# Side-chain substitutions in a minibinder against an LPS-assembly lipoprotein

The target is the LPS-assembly lipoprotein from Rhodobacterales.

Target sequence: MWSSDRPTRRGALGLVLAVGGCGFRPLYAPDAGGGALHGQVRLEGVEGREGYYFRRALRRRLGDPASDAAYTLTVALTFSERGLAITPTDDITRVDVTGEARYALTPHGAETPTTQGVARSVSAYNTLANPYATRVAADDAARRIAEDLATRVFLRIAAAA

Starting binder sequence: QYHVEWKYEFSDEERREIYNILIQIKYNLIMIFDRFAKIGAPESDYEAVDDMIEITTAMLDGL

Here is the predicted structure of the unmutated complex.
């Protein structure tokens, strides 16, 4: 919806679908921060390289939590792989990677989350003759999934807030 | 992030040789990153390793 605008973006509002008066506004623009949740969410539970990418991607939308942040977001990431393409000699040439983020958003001091759920994302990579390249491709797929899961979790908690 | 444009024109053989070296460097950096994450190192420590991974990726992409 948002397009790259000329230097007078606000002054060129005579023809706009992206202006708030059109009935749709992005809940969270990339350079506008996280709205009502910005600075208000402490993240817990994520570990490892995929956890780092998840956290970094989520932080871009939510910012660093304030010391008095109103919410704790608990996330458990799991990843699994499944070979899909088999040659006549039973070699796997393609691997599907599935990531799952089980999340719960809980207000500070509460025992019960205000929202919870499971987000899923999939990607794939090809096995390559170079085993270093295969491992790199696998890690790149997992990174993209972790970043996509962060976006999906953000959209769900932002909609519930 | 990083954008790399090589100012040299490599032969096909030179390009493959550089590719193999860079992919092995990226693999080793990922192994280091994974080790830091497993021992629970502070995020700032493996942010530097991730930055090297991103630079290496940009070099591969520009090759």
């Amino acid at each position: 919806m948002w397009s790259s605008d000329r230097p007078t973006r606000r002054g060129a509002l005579g023809l706009v679908l992206a202006v708030g008066g059109c009935g749709f506004r992005p809940l969270y623009a990339p350079d506008a921060g996280g709205g009502a949740l910005h600075g208000q969410v402490r993240l817990e539970g994520v570990e490892g390289r995929e956890g780092y990418y998840f956290r970094r991607a989520l932080r871009r939308r939510l910012g660093d939590p304030a010391s008095d942040a109103a919410y704790t977001l608990t996330v458990a990431l799991t990843f699994s792989e499944r070979g899909l393409a088999i040659t006549p000699t039973d070699d796997i040439t393609r691997v599907d990677v599935t990531g799952e983020a089980r999340y719960a958003l809980t207000p500070h001091g509460a025992e019960t989350p205000t929202t919870q759920g499971v987000a899923r994302s999939v990607s794939a990579y090809n096995t390559l003759a170079n085993p270093y390249a295969t491992r790199v491709a696998a890690d790149d797929a997992a990174r993209r999934i972790a970043e996509d899961l962060a976006t999906r979790v953000f959209l769900r908690i932002a909609a519930a807030a | 992030q990083y954008h790399v444009e090589w100012k040299y024109e490599f032969s096909d053989e030179e390009r493959r040789e550089i590719y193999n070296i860079l992919i092995q460097i990226k693999y080793n950096l990922i192994m280091i990153f994974d080790r830091f994450a497993k021992i629970g190192a502070p995020e700032s420590d493996y942010e530097a390793v991730d930055d090297m991974i991103e630079i290496t990726t940009a070099m591969l992409d520009g090759l």

All structures and binding outcomes here are computed predictions, not measurements.

## Trial 1: Gln24Lys

Carrying Gln24Lys, the binder is predicted to interact more strongly with the target than the starting design does. On the binder's first helix, glutamine and lysine alike rest against target Tyr132, so the contacts do not explain the gain. This variant becomes the reference, the best design so far and the base for further substitutions.

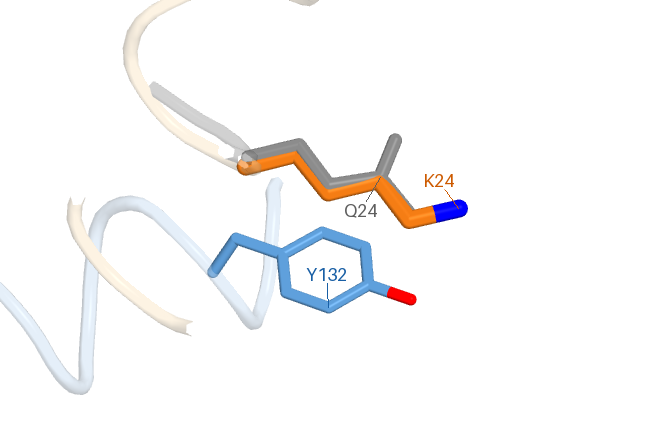
Gln24Lys beside target Tyr132, with the old side chain gray, the new one orange and the target blue. Each close-up shows one of several predicted models, with close polar atoms joined by dashes; the text follows the consensus of the predictions, so the two can differ.

## Trial 2: Glu43Tyr

When Glu43Tyr is introduced, the modelled complex is far weaker. Glu43, on the binder's second helix, lies against target Tyr52 and forms a salt bridge with target Arg55. A bulky ring may fit poorly here, but the variant cannot be placed reliably. The reference stands.

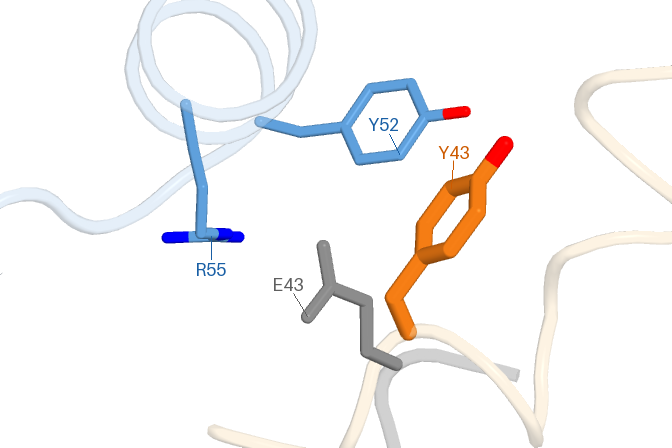
Glu43Tyr laid onto the reference pose, with target Tyr52 and Arg55.

## Trial 3: Asn20His/Ile23Gln

Swap in Asn20His/Ile23Gln and predicted binding ends up far weaker. On the first helix, Asn20 only grazes target Asn130, whereas His20 hydrogen-bonds to it and meets target Tyr132. Ile23 covers target Tyr132, Ala133 and Val136, but Gln23 retains only Ala133. A polar amide on this hydrophobic patch is the likelier cause, though neither substitution is tested alone. Both are dropped.

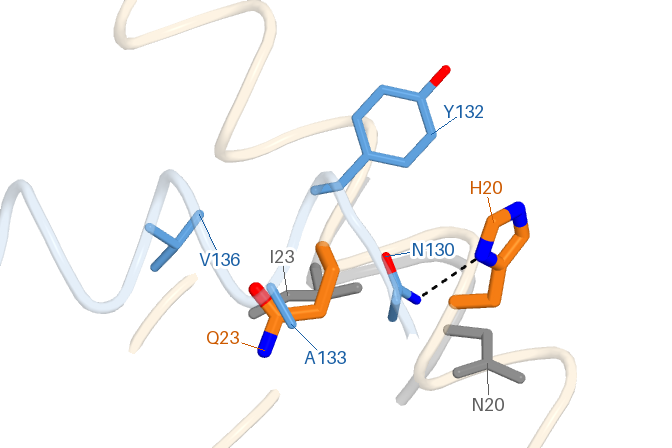
Asn20His/Ile23Gln with target Asn130, Tyr132, Ala133 and Val136.

## Trial 4: Glu43Arg

Against the reference, the Glu43Arg variant loses heavily on predicted affinity. It puts a large, positive side chain where glutamate pairs with target Arg55. Repulsion is plausible, although there is no dependable model of the new contacts. Glu43 stays.

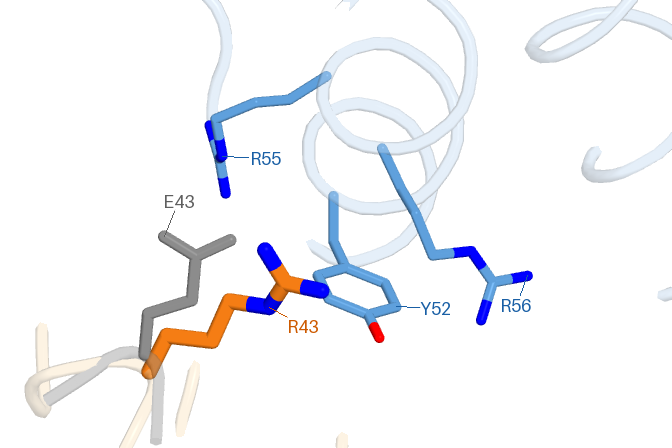
Glu43Arg laid onto the reference pose, with target Tyr52, Arg55 and Arg56.

## Trial 5: Phe33Asp

Carrying Phe33Asp, the binder forms a far weaker predicted interaction than the reference. The first-helix phenylalanine lies against target Arg49 and Tyr52, while aspartate reaches only Arg49. Binder Tyr46 also loses its hydrogen bond to target Arg55, and binder Asp50 loses contact with target Tyr53. Despite the nearby arginine, this site appears to need nonpolar bulk, and the substitution is rejected.

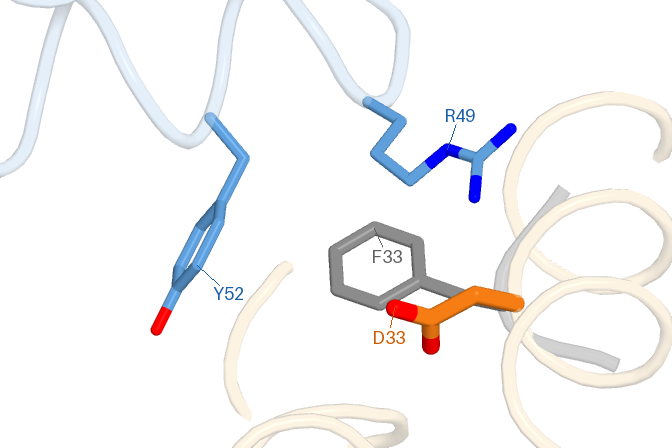
Phe33Asp with target Arg49 and Tyr52.

## Trial 6: Tyr46Met

When Tyr46Met is introduced, the complex is predicted to be tighter. This second-helix position keeps its contact with target Tyr52 but gives up the hydrogen bond to target Arg55. Binder Phe33 now reaches target Tyr53, while binder Glu47 leaves Tyr52. Flexible methionine may let the surrounding rings settle together more closely. The variant becomes the reference.

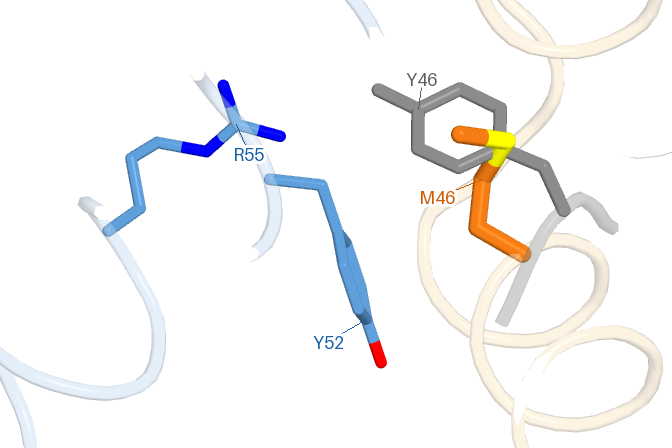
Tyr46Met with target Tyr52 and Arg55.

## Trial 7: Lys24Met/Ile53Val

Swap in Lys24Met/Ile53Val and the design is expected to bind more weakly. Met24 still meets target Tyr132, but shortening Ile53 on the second helix removes a glancing contact with target Tyr53. Binder Ile23 loses target Val136, while binder Asp34 gains a salt bridge to target Arg49. Reduced packing may be responsible, but the substitutions' effects cannot be separated. Neither is kept.

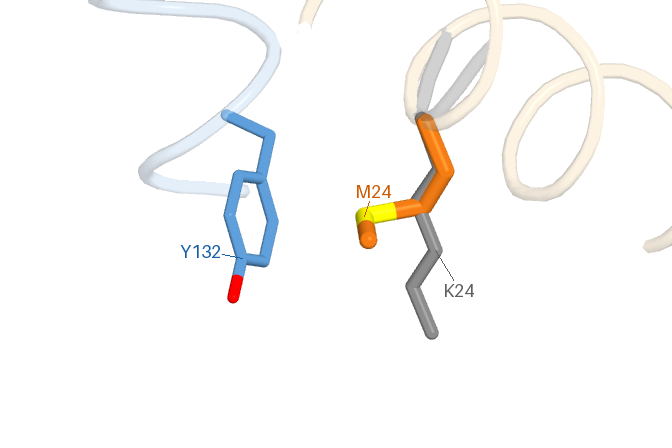
Lys24Met beside target Tyr132, with the reference binder laid onto the new pose.

## Trial 8: Phe33Leu

Against the reference, the Phe33Leu variant wins on computed affinity. Leucine touches target Arg49, Tyr52 and Tyr53, just as phenylalanine does. Around it, binder Asp34 and Glu47 gain salt bridges to target Arg49 and Arg59, respectively, and binder Asp50 trades its Tyr53 contacts for a hydrogen bond to Tyr52. The smaller hydrophobic group may give these neighbours room to pair. Leu33 joins the reference.

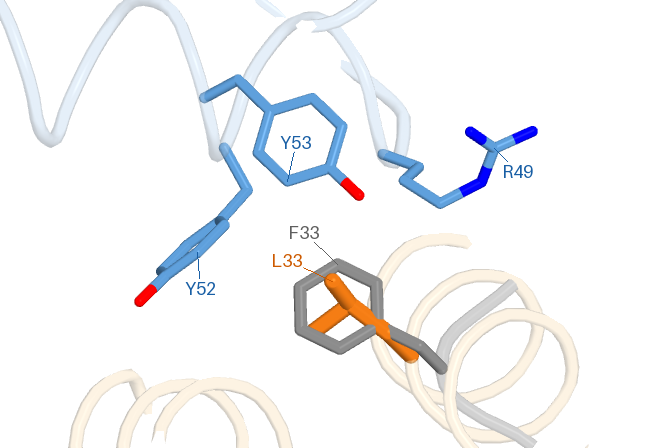
Phe33Leu with target Arg49, Tyr52 and Tyr53.

## Trial 9: Tyr27Asp/Glu43Tyr

Carrying Tyr27Asp/Glu43Tyr, the binder has a far weaker predicted interaction than the reference, and its placement is uncertain. The pair removes a first-helix ring lying against target Tyr132 and Arg135, along with the glutamate that pairs with target Arg55 and Arg59. Glu43Tyr is very damaging alone in trial 2, so the cost of Tyr27Asp is unknown. The reference is unchanged.

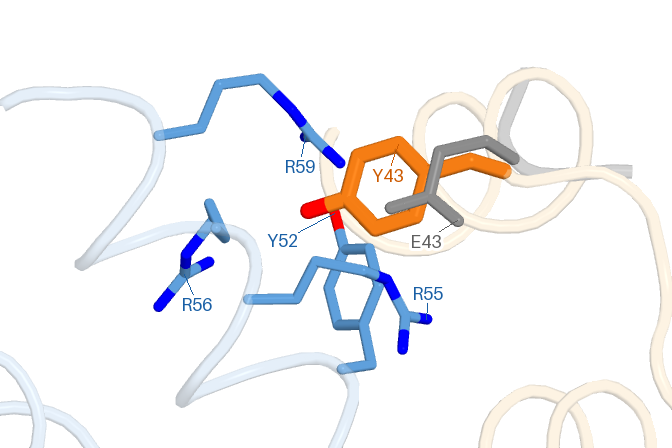
Glu43Tyr laid onto the reference pose, with target Tyr52, Arg55, Arg56 and Arg59.

## Trial 10: Glu43Lys

When Glu43Lys is introduced, the modelled complex is weaker. Lysine gives up glutamate's contacts with target Tyr52, Arg55 and Arg59 and merely brushes target Asp64. Binder Glu47 also loses its salt bridge to Arg59. As with arginine, a positive charge seems unwelcome beside this basic surface, and Glu43 is retained.

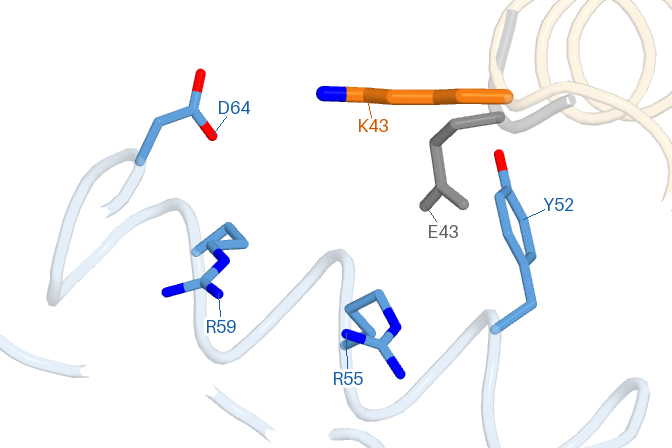
Glu43Lys with target Tyr52, Arg55, Arg59 and Asp64.

## Trial 11: Glu43Met

Swap in Glu43Met and the design is predicted to bind much like the reference. Methionine forms no salt bridges but lies against target Tyr52 and Arg55. Negative charge is thus apparently dispensable if a slender, neutral chain supplies packing instead. With no clear gain, the reference keeps Glu43.

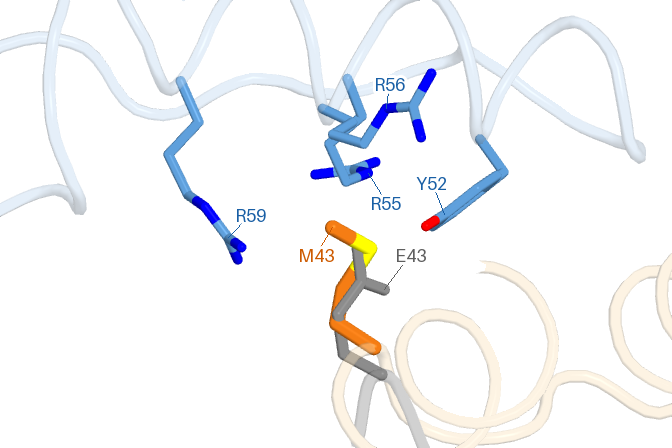
Glu43Met with target Tyr52, Arg55, Arg56 and Arg59.

## Trial 12: Leu33Met

Against the reference, the Leu33Met variant roughly ties on predicted affinity. Methionine holds target Arg49 and Tyr52 but not Tyr53. Binder Asp50 regains Tyr53, moving its hydrogen bond there from Tyr52, and binder Glu47 loses its bridge to target Arg59. These changes seem to balance, and Leu33 remains.

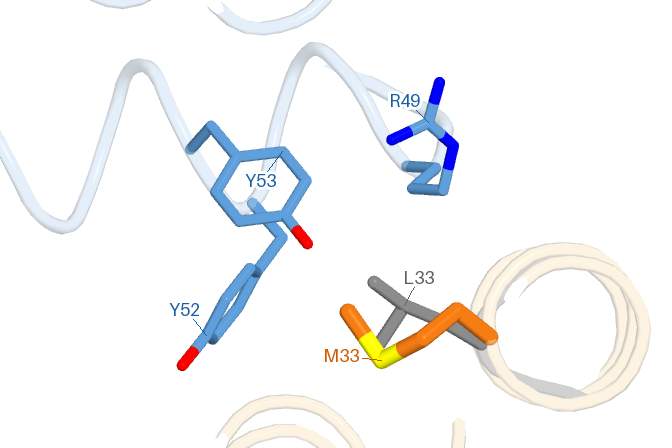
Leu33Met with target Arg49, Tyr52 and Tyr53.

## Trial 13: Ile39Lys/Asp50Phe

Carrying Ile39Lys/Asp50Phe, the binder forms a stronger predicted interaction than the reference. Position 39 makes no lasting target contact with either side chain. On the second helix, Phe50 exchanges aspartate's hydrogen bond to target Tyr52 and salt bridge to target Arg56 for broad packing across target Tyr52, Tyr53, Arg56 and Arg143. Binder Glu54 switches its salt bridge from Arg56 to Arg143.

Aromatic rings pack well against tyrosines and arginines, making Phe50 the likelier contributor, although this trial does not isolate it. Both substitutions enter the reference.

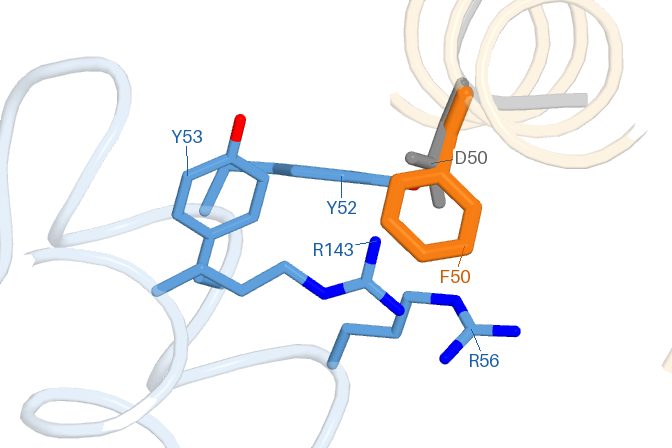
Asp50Phe with target Tyr52, Tyr53, Arg56 and Arg143.

## Trial 14: Ala37Thr

When Ala37Thr is introduced, the predicted strength of the complex is essentially no different. The first-helix alanine touches target Gly48, and threonine adds contacts with target Arg49 and Tyr52, including a hydrogen bond to the Arg49 backbone. The cost of removing water from the hydroxyl may offset these additions. Ala37 stays.

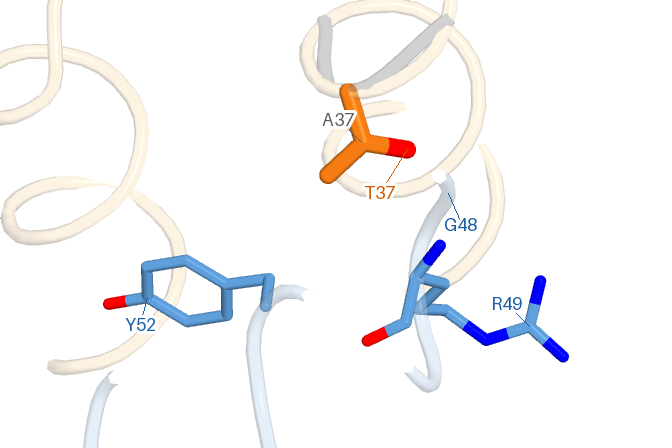
Ala37Thr beside target Gly48, Arg49 and Tyr52, with the reference binder laid onto the new pose.

## Trial 15: Phe50Glu

Swap in Phe50Glu and the design ends up a weaker binder in the prediction. Glutamate touches target Tyr52, hydrogen-bonds to target Tyr53 and pairs with target Arg56, but lacks the ring's contact with target Arg143. Binder Glu54 returns from Arg143 to Arg56. Since only position 50 changes, aromatic packing appears worth more here than these polar bonds. Phe50 is kept.

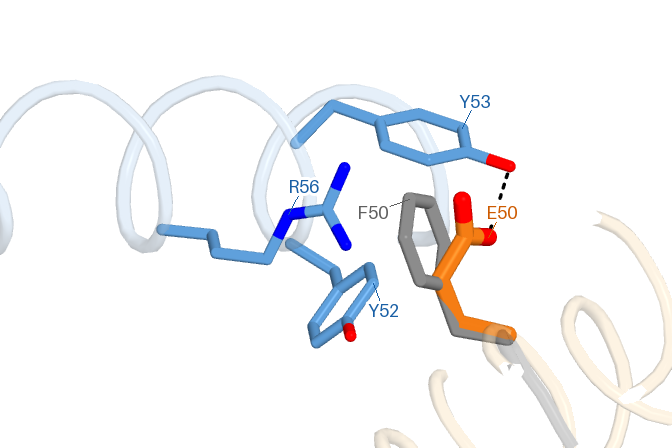
Phe50Glu beside target Tyr52, Tyr53 and Arg56, with the reference binder laid onto the new pose.

## Trial 16: Leu33Met/Phe50Asp

Against the reference, the Leu33Met/Phe50Asp variant loses on modelled affinity. Met33 retains leucine's partners. Asp50 bonds to target Tyr53 and Arg56, but neither it nor binder Glu54 engages target Arg143. Because Leu33Met is about neutral in trial 12, loss of the ring is the probable cause. The reference stands.

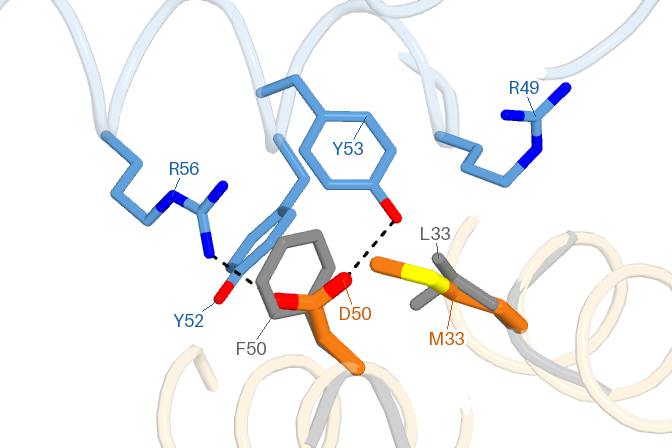
Leu33Met/Phe50Asp beside target Arg49, Tyr52, Tyr53 and Arg56, with the reference binder laid onto the new pose.

## Trial 17: Ile23Val/Asp34Gln

Carrying Ile23Val/Asp34Gln, the binder is expected to interact more weakly than the reference. Valine still touches target Tyr132, Ala133 and Val136, while Gln34, further along the first helix, replaces the salt bridge to target Arg49 with a hydrogen bond. Less hydrophobic bulk, the lost charge or both could account for the result. Neither substitution is adopted.

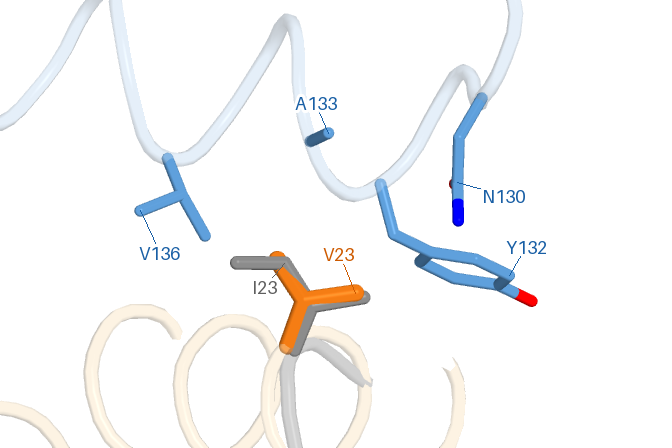
Ile23Val with target Asn130, Tyr132, Ala133 and Val136.

## The best design and what the target favors

The best design is that of trial 13, carrying Gln24Lys/Phe33Leu/Ile39Lys/Tyr46Met/Asp50Phe. Its interface is modelled with confidence, and it is predicted to bind far better than the starting design.

Final binder sequence: QYHVEWKYEFSDEERREIYNILIKIKYNLIMILDRFAKKGAPESDMEAVFDMIEITTAMLDGL

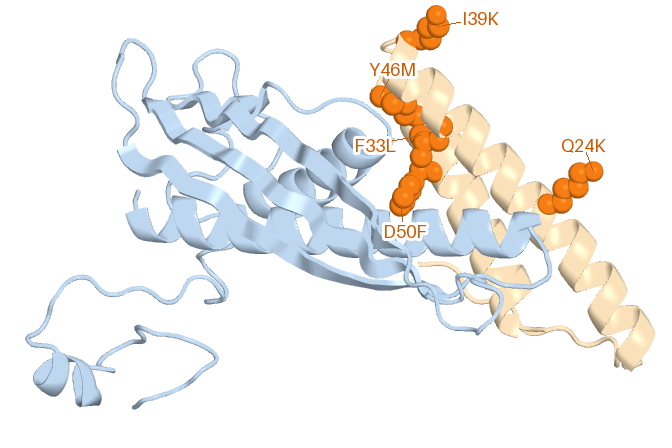
The final complex, with the target pale blue, the binder pale orange and side chains that differ from the start as orange spheres.

On the binder's first helix, the predictions favor lysine over glutamine at position 24 and an aliphatic side chain, leucine or methionine, at 33. Binder Ile23, Tyr27 and Ile30 cover the target surface around Tyr132 and Val136, while binder Lys26 and Asp34 pair with target Asp140 and Arg49, respectively. None of these supporting residues is varied alone, so the case for keeping them is less direct.

On the second helix, the predictions favor methionine at 46 and phenylalanine at 50, both against target Tyr52, with glutamate or methionine at 43. They disfavor tyrosine or a positive charge at 43, aspartate at 33, and an acid in place of the ring at 50. Although this target surface is rich in arginine, it appears to reward nonpolar packing around Tyr52 and Tyr53, with the binder's acidic groups arranged around that patch.